Designing a Minibinder Against a Bacterial DUF3795 Protein

The chosen site on this bacterial DUF3795 domain-containing protein posed a problem of mixed chemistry. Aromatic side chains lay among acidic and basic ones, so a partner had to cover nonpolar surface while accommodating charges of both signs. The starting design was a helical minibinder of 82 residues.

Target sequence: MEILSRCGFRCDLCPAYNPNIKSFDDKKEVSEKWQKYFGFYLAPEKVGCDGCINNEAPLDTECRVRPCVNEKKLENCAYCEDFGCDKLKSRMNAFEEVISKFADIPERDYRIFLIPFNSKKHLMEIREHP

Starting binder sequence: MEELVEELNRIAFRFLFNSKADLEEMIEELEELRKKIERRVEEGERRRGENEEAFEEMKYVADIQFELIARLRREVEERLAQ

A model of the two together, with the target as the first chain:
């Protein structure tokens, strides 16, 4: 089932999404790859996320997109008149910045650990196919 | 140590996801966080005889934090220079 966060992350594709975790080795890999690509540390035993929609304790506690989308009563940013605002733009740019910092990203890493966070692509697909 | 790891994660998320983040303030936050972690390691060293394994686990995580702080500070400084 496709599960899109308010800012366009694909939670259903995310390797930290609880339904996608098959073993502790999966958690170890998320911990290692997130440290490599995103520059923060989440211990393997702490890996596990219930997504953006029905999660009372999201990892990003300072997210400004989720409160904005909820206040406007939108499903996600793809439906917003101010699409591309500063709040959303910073989240869309994060994927591009990570990609730009690494010269050689293995195809598997790109597919599993980076594509889920390509919010611009995911949101634009919605806007083009309403 | 968990709370200090979470503190660094919040700083990293602001850098990654917030185009309006005050980069100079972020450098100060990173330096203060590094000092907090150093003090925690020093306290743990003084008490390591009580539980050597717990100290080793905390030290392992602390060393990761020092590396990530240095990396993030370098990235913040590079963006400031732009």
């Amino acid at each position: 089932m496709e599960i899109l966060s308010r800012c366009g992350f694909r939670c259903d594709l995310c390797p930290a999404y609880n339904p996608n975790i098959k073993s502790f080795d999966d958690k170890k890999e998320v911990s290692e790859k997130w440290q490599k690509y995103f520059g923060f540390y989440l211990a393997p035993e702490k890996v596990g996320c219930d997504g953006c929609i029905n999660n009372e304790a999201p990892l990003d506690t300072e997210c400004r997109v989720r409160p904005c989308v909820n206040e406007k009563k939108l499903e996600n940013c793809a439906y917003c008149e101010d699409f591309g605002c500063d709040k959303l733009k910073s989240r869309m740019n994060a994927f591009e910045e990570v990609i730009s910092k690494f010269a050689d990203i293995p195809e598997r890493d790109y597919r599993i650990f980076l594509i889920p966070f390509n919010s611009k692509k995911h949101l634009m697909e919605i806007r083009e196919h309403p | 140590m968990e709370e200090l790891v979470e503190e660094l994660n919040r700083i990293a998320f602001r850098f990654l996801f917030n185009s309006k983040a005050d980069l100079e303030e972020m450098i100060e936050e990173l330096e203060e966080l590094r000092k907090k972690i150093e003090r925690r390691v020093e306290e743990g060293e003084r008490r390591r005889g009580e539980n050597e394994e717990a100290f080793e686990e905390m030290k392992y995580v602390a060393d990761i934090q020092f590396e990530l702080i240095a990396r993030l500070r370098r990235e913040v400084e590079e963006r400031l220079a732009q």

Each step tested a mutation in the parent sequence, the best design up to that point. All structures and outcomes were computed predictions, untested by experiment.

The first step, Asn51 to Ser, was a predicted improvement on the parent sequence. Neither side chain at this binder loop position made steady contact with the target, so the contacts did not explain the gain. Ser51 was carried forward.

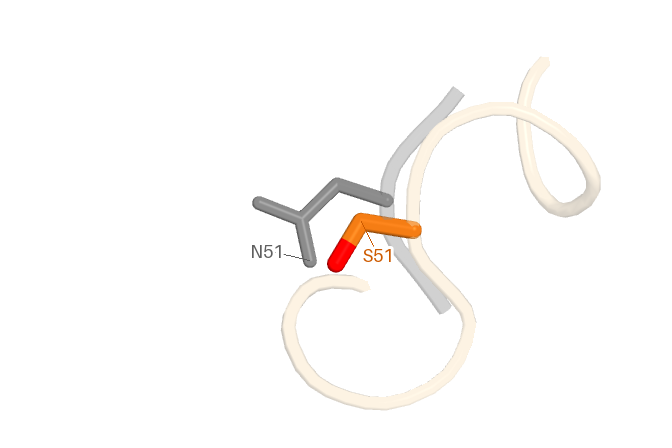
Asn51 to Ser, with no target residue near enough to draw; close-ups show the old side chain in gray, the new in orange and target residues in blue. In every panel, a dashed line is a polar contact in that particular model; the description keeps to bonds found in a majority of the models.

Phe13 to Leu made for a worse binder in the prediction. From the binder's first helix, the phenyl ring had rested against target residues Phe40, Leu59 and Asp60, whereas leucine reached only Asp60. The smaller side chain probably left nonpolar surface uncovered, and Phe13 stayed.

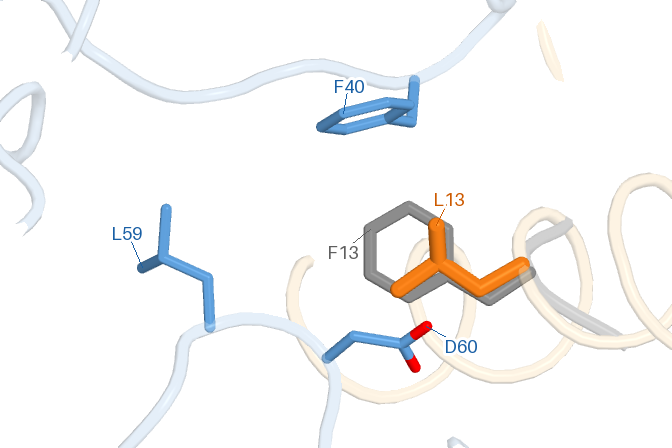
Phe13 to Leu, with target Phe40, Leu59 and Asp60.

Gln65 to Asp, in the third helix, was predicted to reduce affinity greatly and was rejected. Both side chains only grazed the target's Tyr41, and binder Val5 gained contact with that ring, so the contacts offered little explanation. Aspartate's poor helix propensity may have contributed.

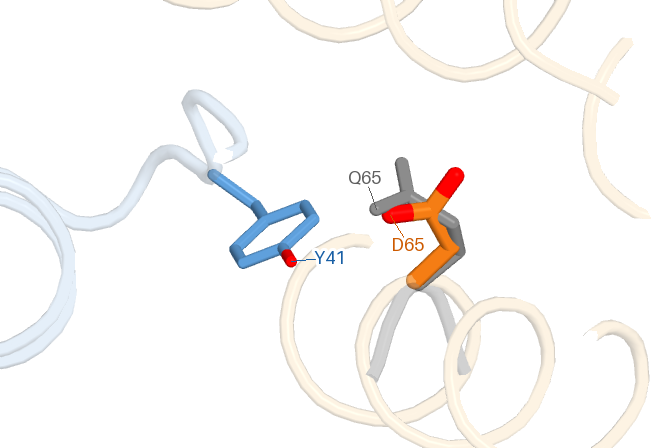
Gln65 to Asp, with target Tyr41.

The computed effect of Ile64 to Val on binding was strongly detrimental. Isoleucine, also in the third helix, had packed against target Tyr41, but the mutant could not be placed on the target with confidence. Valine is just one methylene group smaller, suggesting that this contact depended on an exact reach. Ile64 was kept.

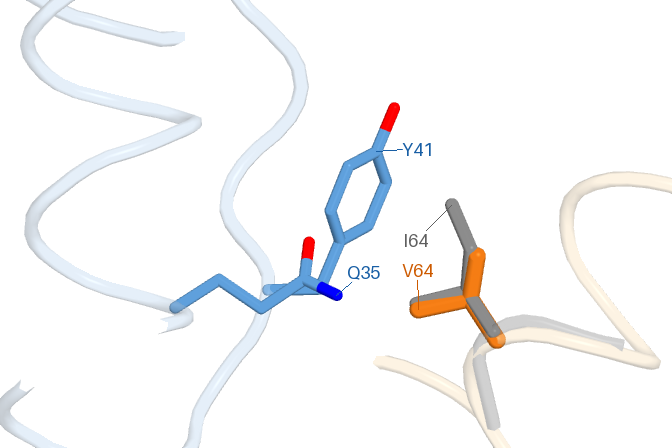
Ile64 to Val, with target Gln35 and Tyr41.

Glu75 to Tyr was a large predicted regression from the parent sequence. Tyrosine still lay against target Lys101 but could not reproduce the glutamate's salt bridge. Binder Glu78 paired with that lysine instead and Leu16 settled against target Phe38, while binder Arg71 lost its hydrogen bond to the backbone of target Gln35. The lost charge or the added bulk could have been responsible, and Glu75 remained.

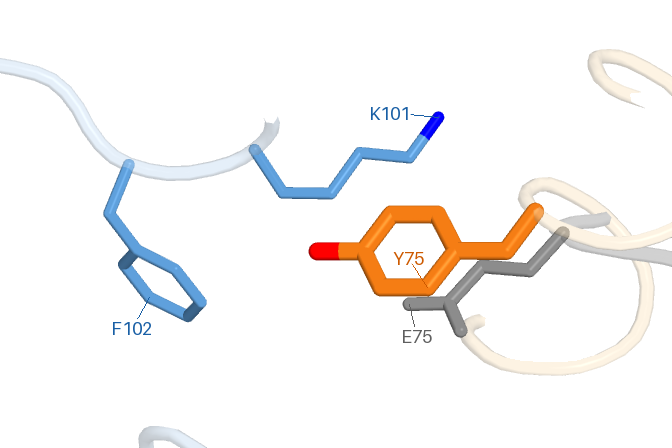
Glu75 to Tyr, with target Lys101 and Phe102.

Arg79 to Pro gave a far worse binder in the model and was discarded. The arginine had formed a salt bridge with target Glu97, and the mutant had no reliable binding position. Proline lacks both a charge and a backbone amide hydrogen, so it may have disturbed the end of the third helix as well as removing the ion pair.

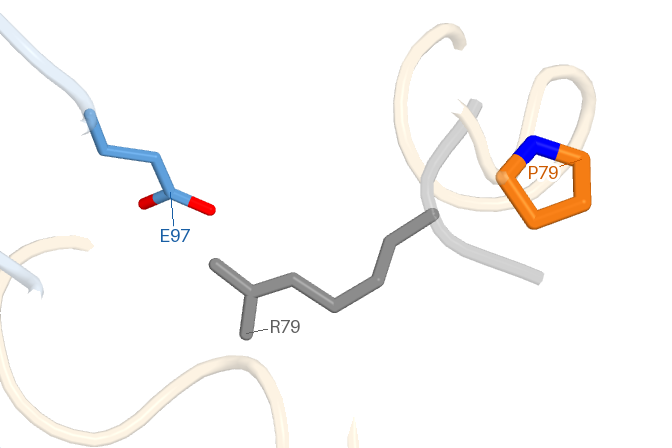
Arg79 to Pro, laid onto the earlier design's pose, with target Glu97.

The Leu16 to Phe mutant was predicted to have much lower affinity. Leucine, in the first helix, had only brushed target Phe38, Ser90 and Ala94, yet phenylalanine left the placement of the binder uncertain. Light contact apparently did not mean there was room for a rigid ring. Leu16 was retained.

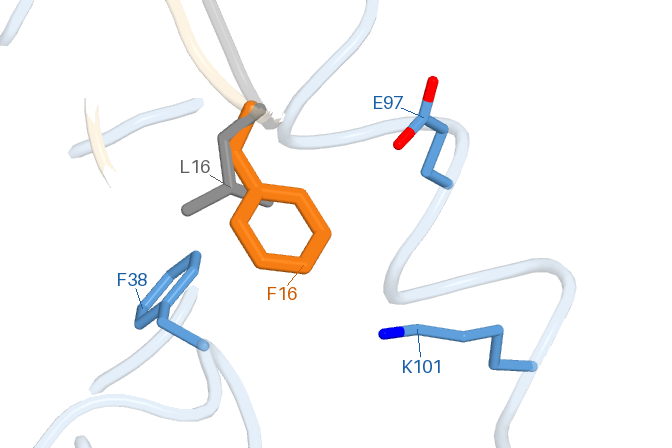
Leu16 to Phe, with target Phe38, Glu97 and Lys101.

The modelled effect of Arg71 to Trp on binding was severely detrimental. Despite lying near the like charge of target Lys101, this third-helix arginine had donated hydrogen bonds to the backbone at target Gln35 and Lys36. No dependable complex emerged with tryptophan, whose stiff indole probably could not stand in for a long, flexible donor. Arg71 stayed.

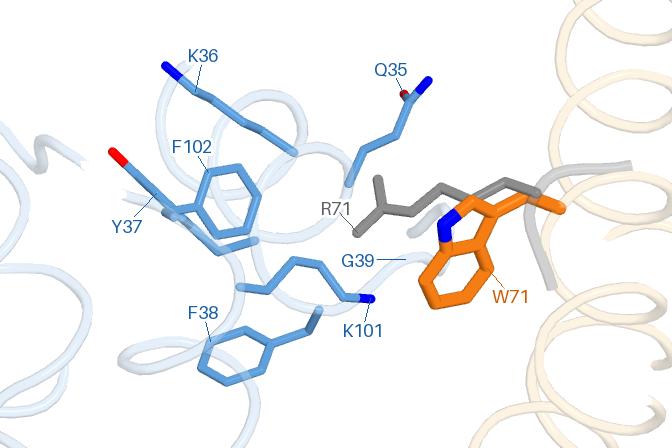
Arg71 to Trp, with target Gln35, Lys36, Tyr37, Phe38, Gly39, Lys101 and Phe102.

Glu75 to Asp brought essentially no predicted change from the parent sequence, which kept its glutamate. The shorter side chain no longer packed against target Lys101 but preserved the salt bridge. Tyrosine had done the reverse and fared badly, suggesting that charge mattered more than packing here.

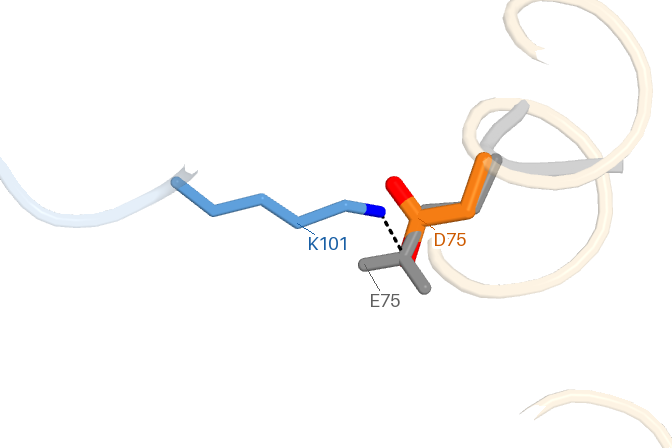
Glu75 to Asp, with target Lys101.

Ser19 to Asp made for a better binder in the prediction and was adopted. This residue, in the loop after the first helix, gave up a side-chain hydrogen bond to target Ser90 but kept its backbone one. The aspartate formed a salt bridge with target Arg64 and packed against Asp86 and Lys87. Binder Lys20 also moved from Asp86 to Arg64, and Leu16 closed on target Phe38. The neighboring positive charges plausibly outweighed repulsion from Asp86.

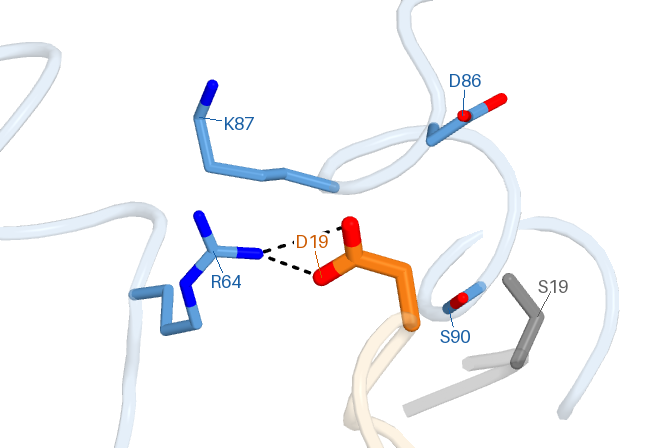
Ser19 to Asp, with target Arg64, Asp86, Lys87 and Ser90.

Leu68 to Phe was predicted to be strongly affinity-reducing and was rejected. From the third helix, leucine had nestled against target Gln35, Gly39, Phe40 and Tyr41, while the mutant had no well-defined placement. The larger, flat ring probably did not fit this enclosed spot.

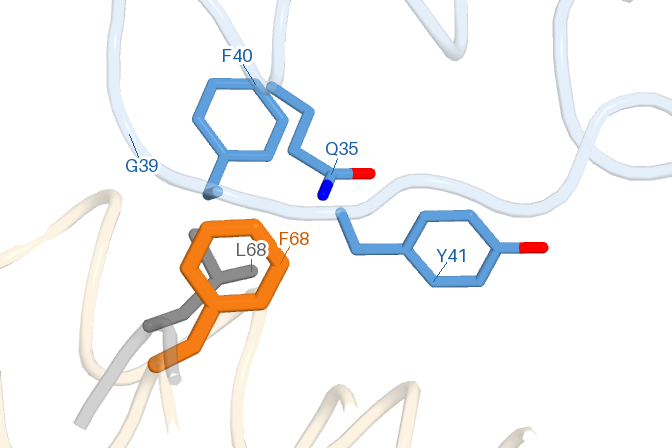
Leu68 to Phe, with target Gln35, Gly39, Phe40 and Tyr41.

The predicted effect of Asp19 to Thr on binding was highly unfavorable. Threonine hydrogen-bonded to target Ser90, much as serine had, but lost the contacts with Arg64, Asp86 and Lys87. Binder Leu16 and Lys20 also lost their new packing. A neutral hydroxyl seemed a poor substitute for a carboxylate, and Asp19 remained.

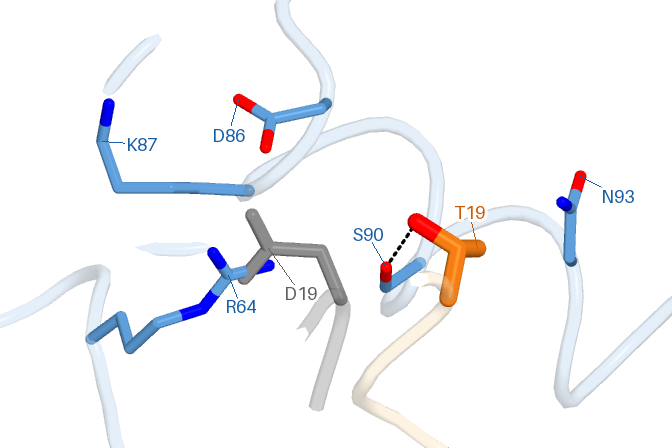
Asp19 to Thr, with target Arg64, Asp86, Lys87, Ser90 and Asn93.

Leu8 to His was a computed improvement and joined the parent sequence. Leucine at this first-helix position had made no lasting target contact, whereas histidine packed against target Phe40. The added contact between rings probably accounted for the gain, although binder Leu16 lost its packing against target Phe38.

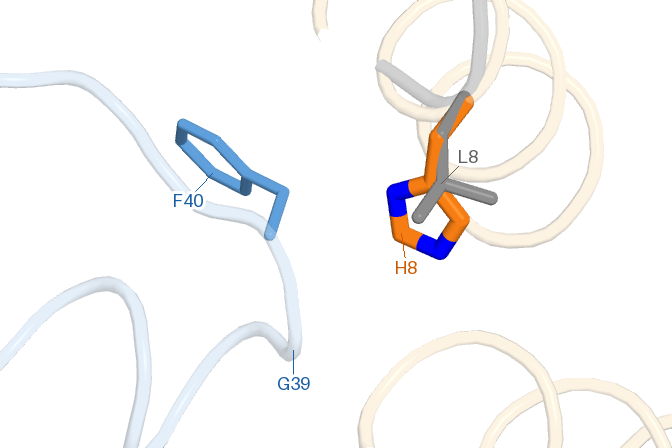
Leu8 to His, with target Gly39 and Phe40.

Phe13 to Tyr yielded a much poorer binder in the model. Tyrosine kept contact with target Phe40 and Asp60 and added hydrogen bonds to Asp60 and Arg91. However, it lost target Leu59, as leucine had, and binder His8 came away from Phe40. Satisfying the hydroxyl may have pulled the ring from its nonpolar seat. Phe13 was kept.

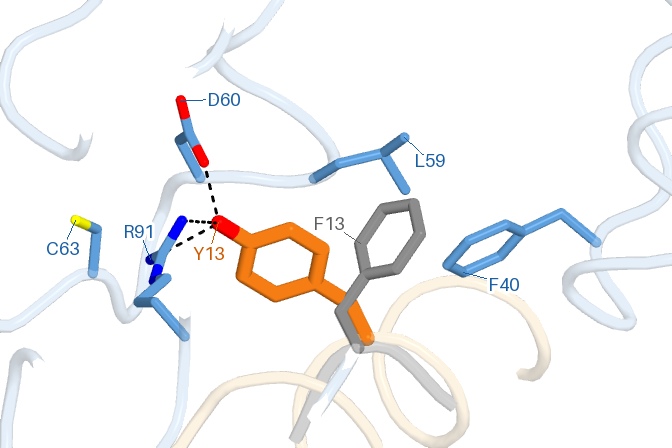
Phe13 to Tyr, with target Phe40, Leu59, Asp60, Cys63 and Arg91.

Leu68 to Lys was expected from the calculation to reduce affinity sharply and was discarded. Leucine's fit against target Gln35 and Gly39 through Tyr41 gave way to an uncertain complex, perhaps because burying a charge is costly. Together with the phenylalanine result, this suggested that both shape and nonpolar character mattered.

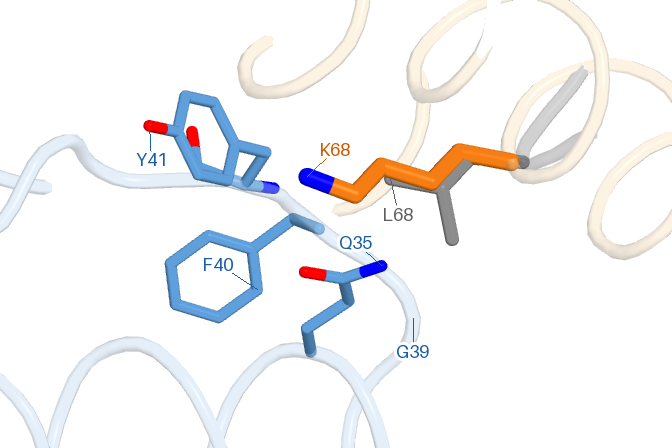
Leu68 to Lys, laid onto the earlier design's pose, with target Gln35, Gly39, Phe40 and Tyr41.

The computed effect of Asp19 to Glu on binding was about neutral, so Asp19 stayed. Glutamate kept the packing against target Asp86 and the backbone hydrogen bond to Ser90, but neither it nor binder Lys20 engaged Arg64. That particular salt bridge therefore seemed dispensable. The two acids may instead have benefited from the nearby positive charge in general, or from their shared packing.

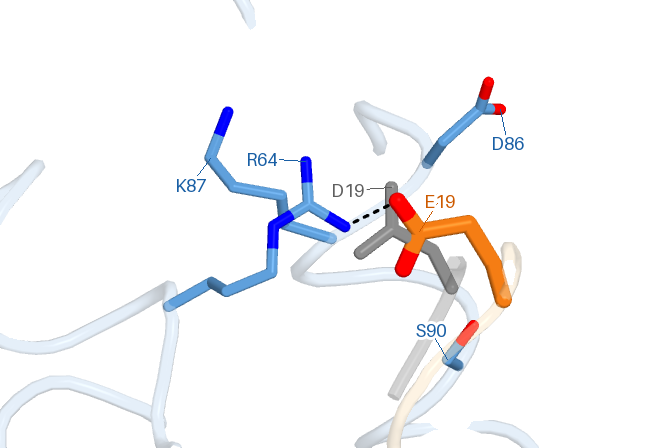
Asp19 to Glu, with target Arg64, Asp86, Lys87 and Ser90.

The best design combined Asn51 to Ser, Ser19 to Asp and Leu8 to His. It was predicted to bind far better than the starting design, with a confidently modelled interface.

Final binder sequence: MEELVEEHNRIAFRFLFNDKADLEEMIEELEELRKKIERRVEEGERRRGESEEAFEEMKYVADIQFELIARLRREVEERLAQ

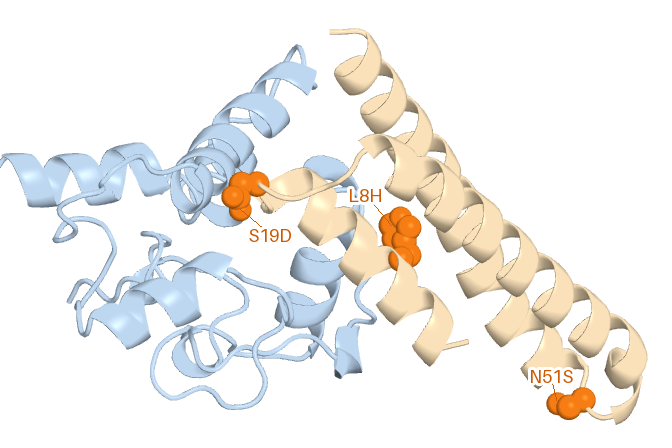
The final complex, with the target in pale blue, the binder in pale orange and side chains that differ from the start as orange spheres.

Overall, the predictions favored closely fitted side chains around the target's Phe40 and Tyr41: histidine at binder position 8, phenylalanine at 13, isoleucine at 64 and leucine at 68. Binder Val5, Asn9 and Val61 shared this patch, and Phe17 covered target Phe9, Arg91 and Ala94, though these were never varied.

Around that core, the predictions favored an acid at binder position 19 near target Arg64 and Lys87, another at 75 facing Lys101, and arginines at 71 and 79 for the Gln35 and Lys36 backbone and for Glu97. Either acid served at 19 and 75. The predictions argued against shortening residue 64, replacing Phe13 with leucine or tyrosine, adding rings at 16, 68, 71 or 75, and placing threonine at 19, aspartate at 65, lysine at 68 or proline at 79.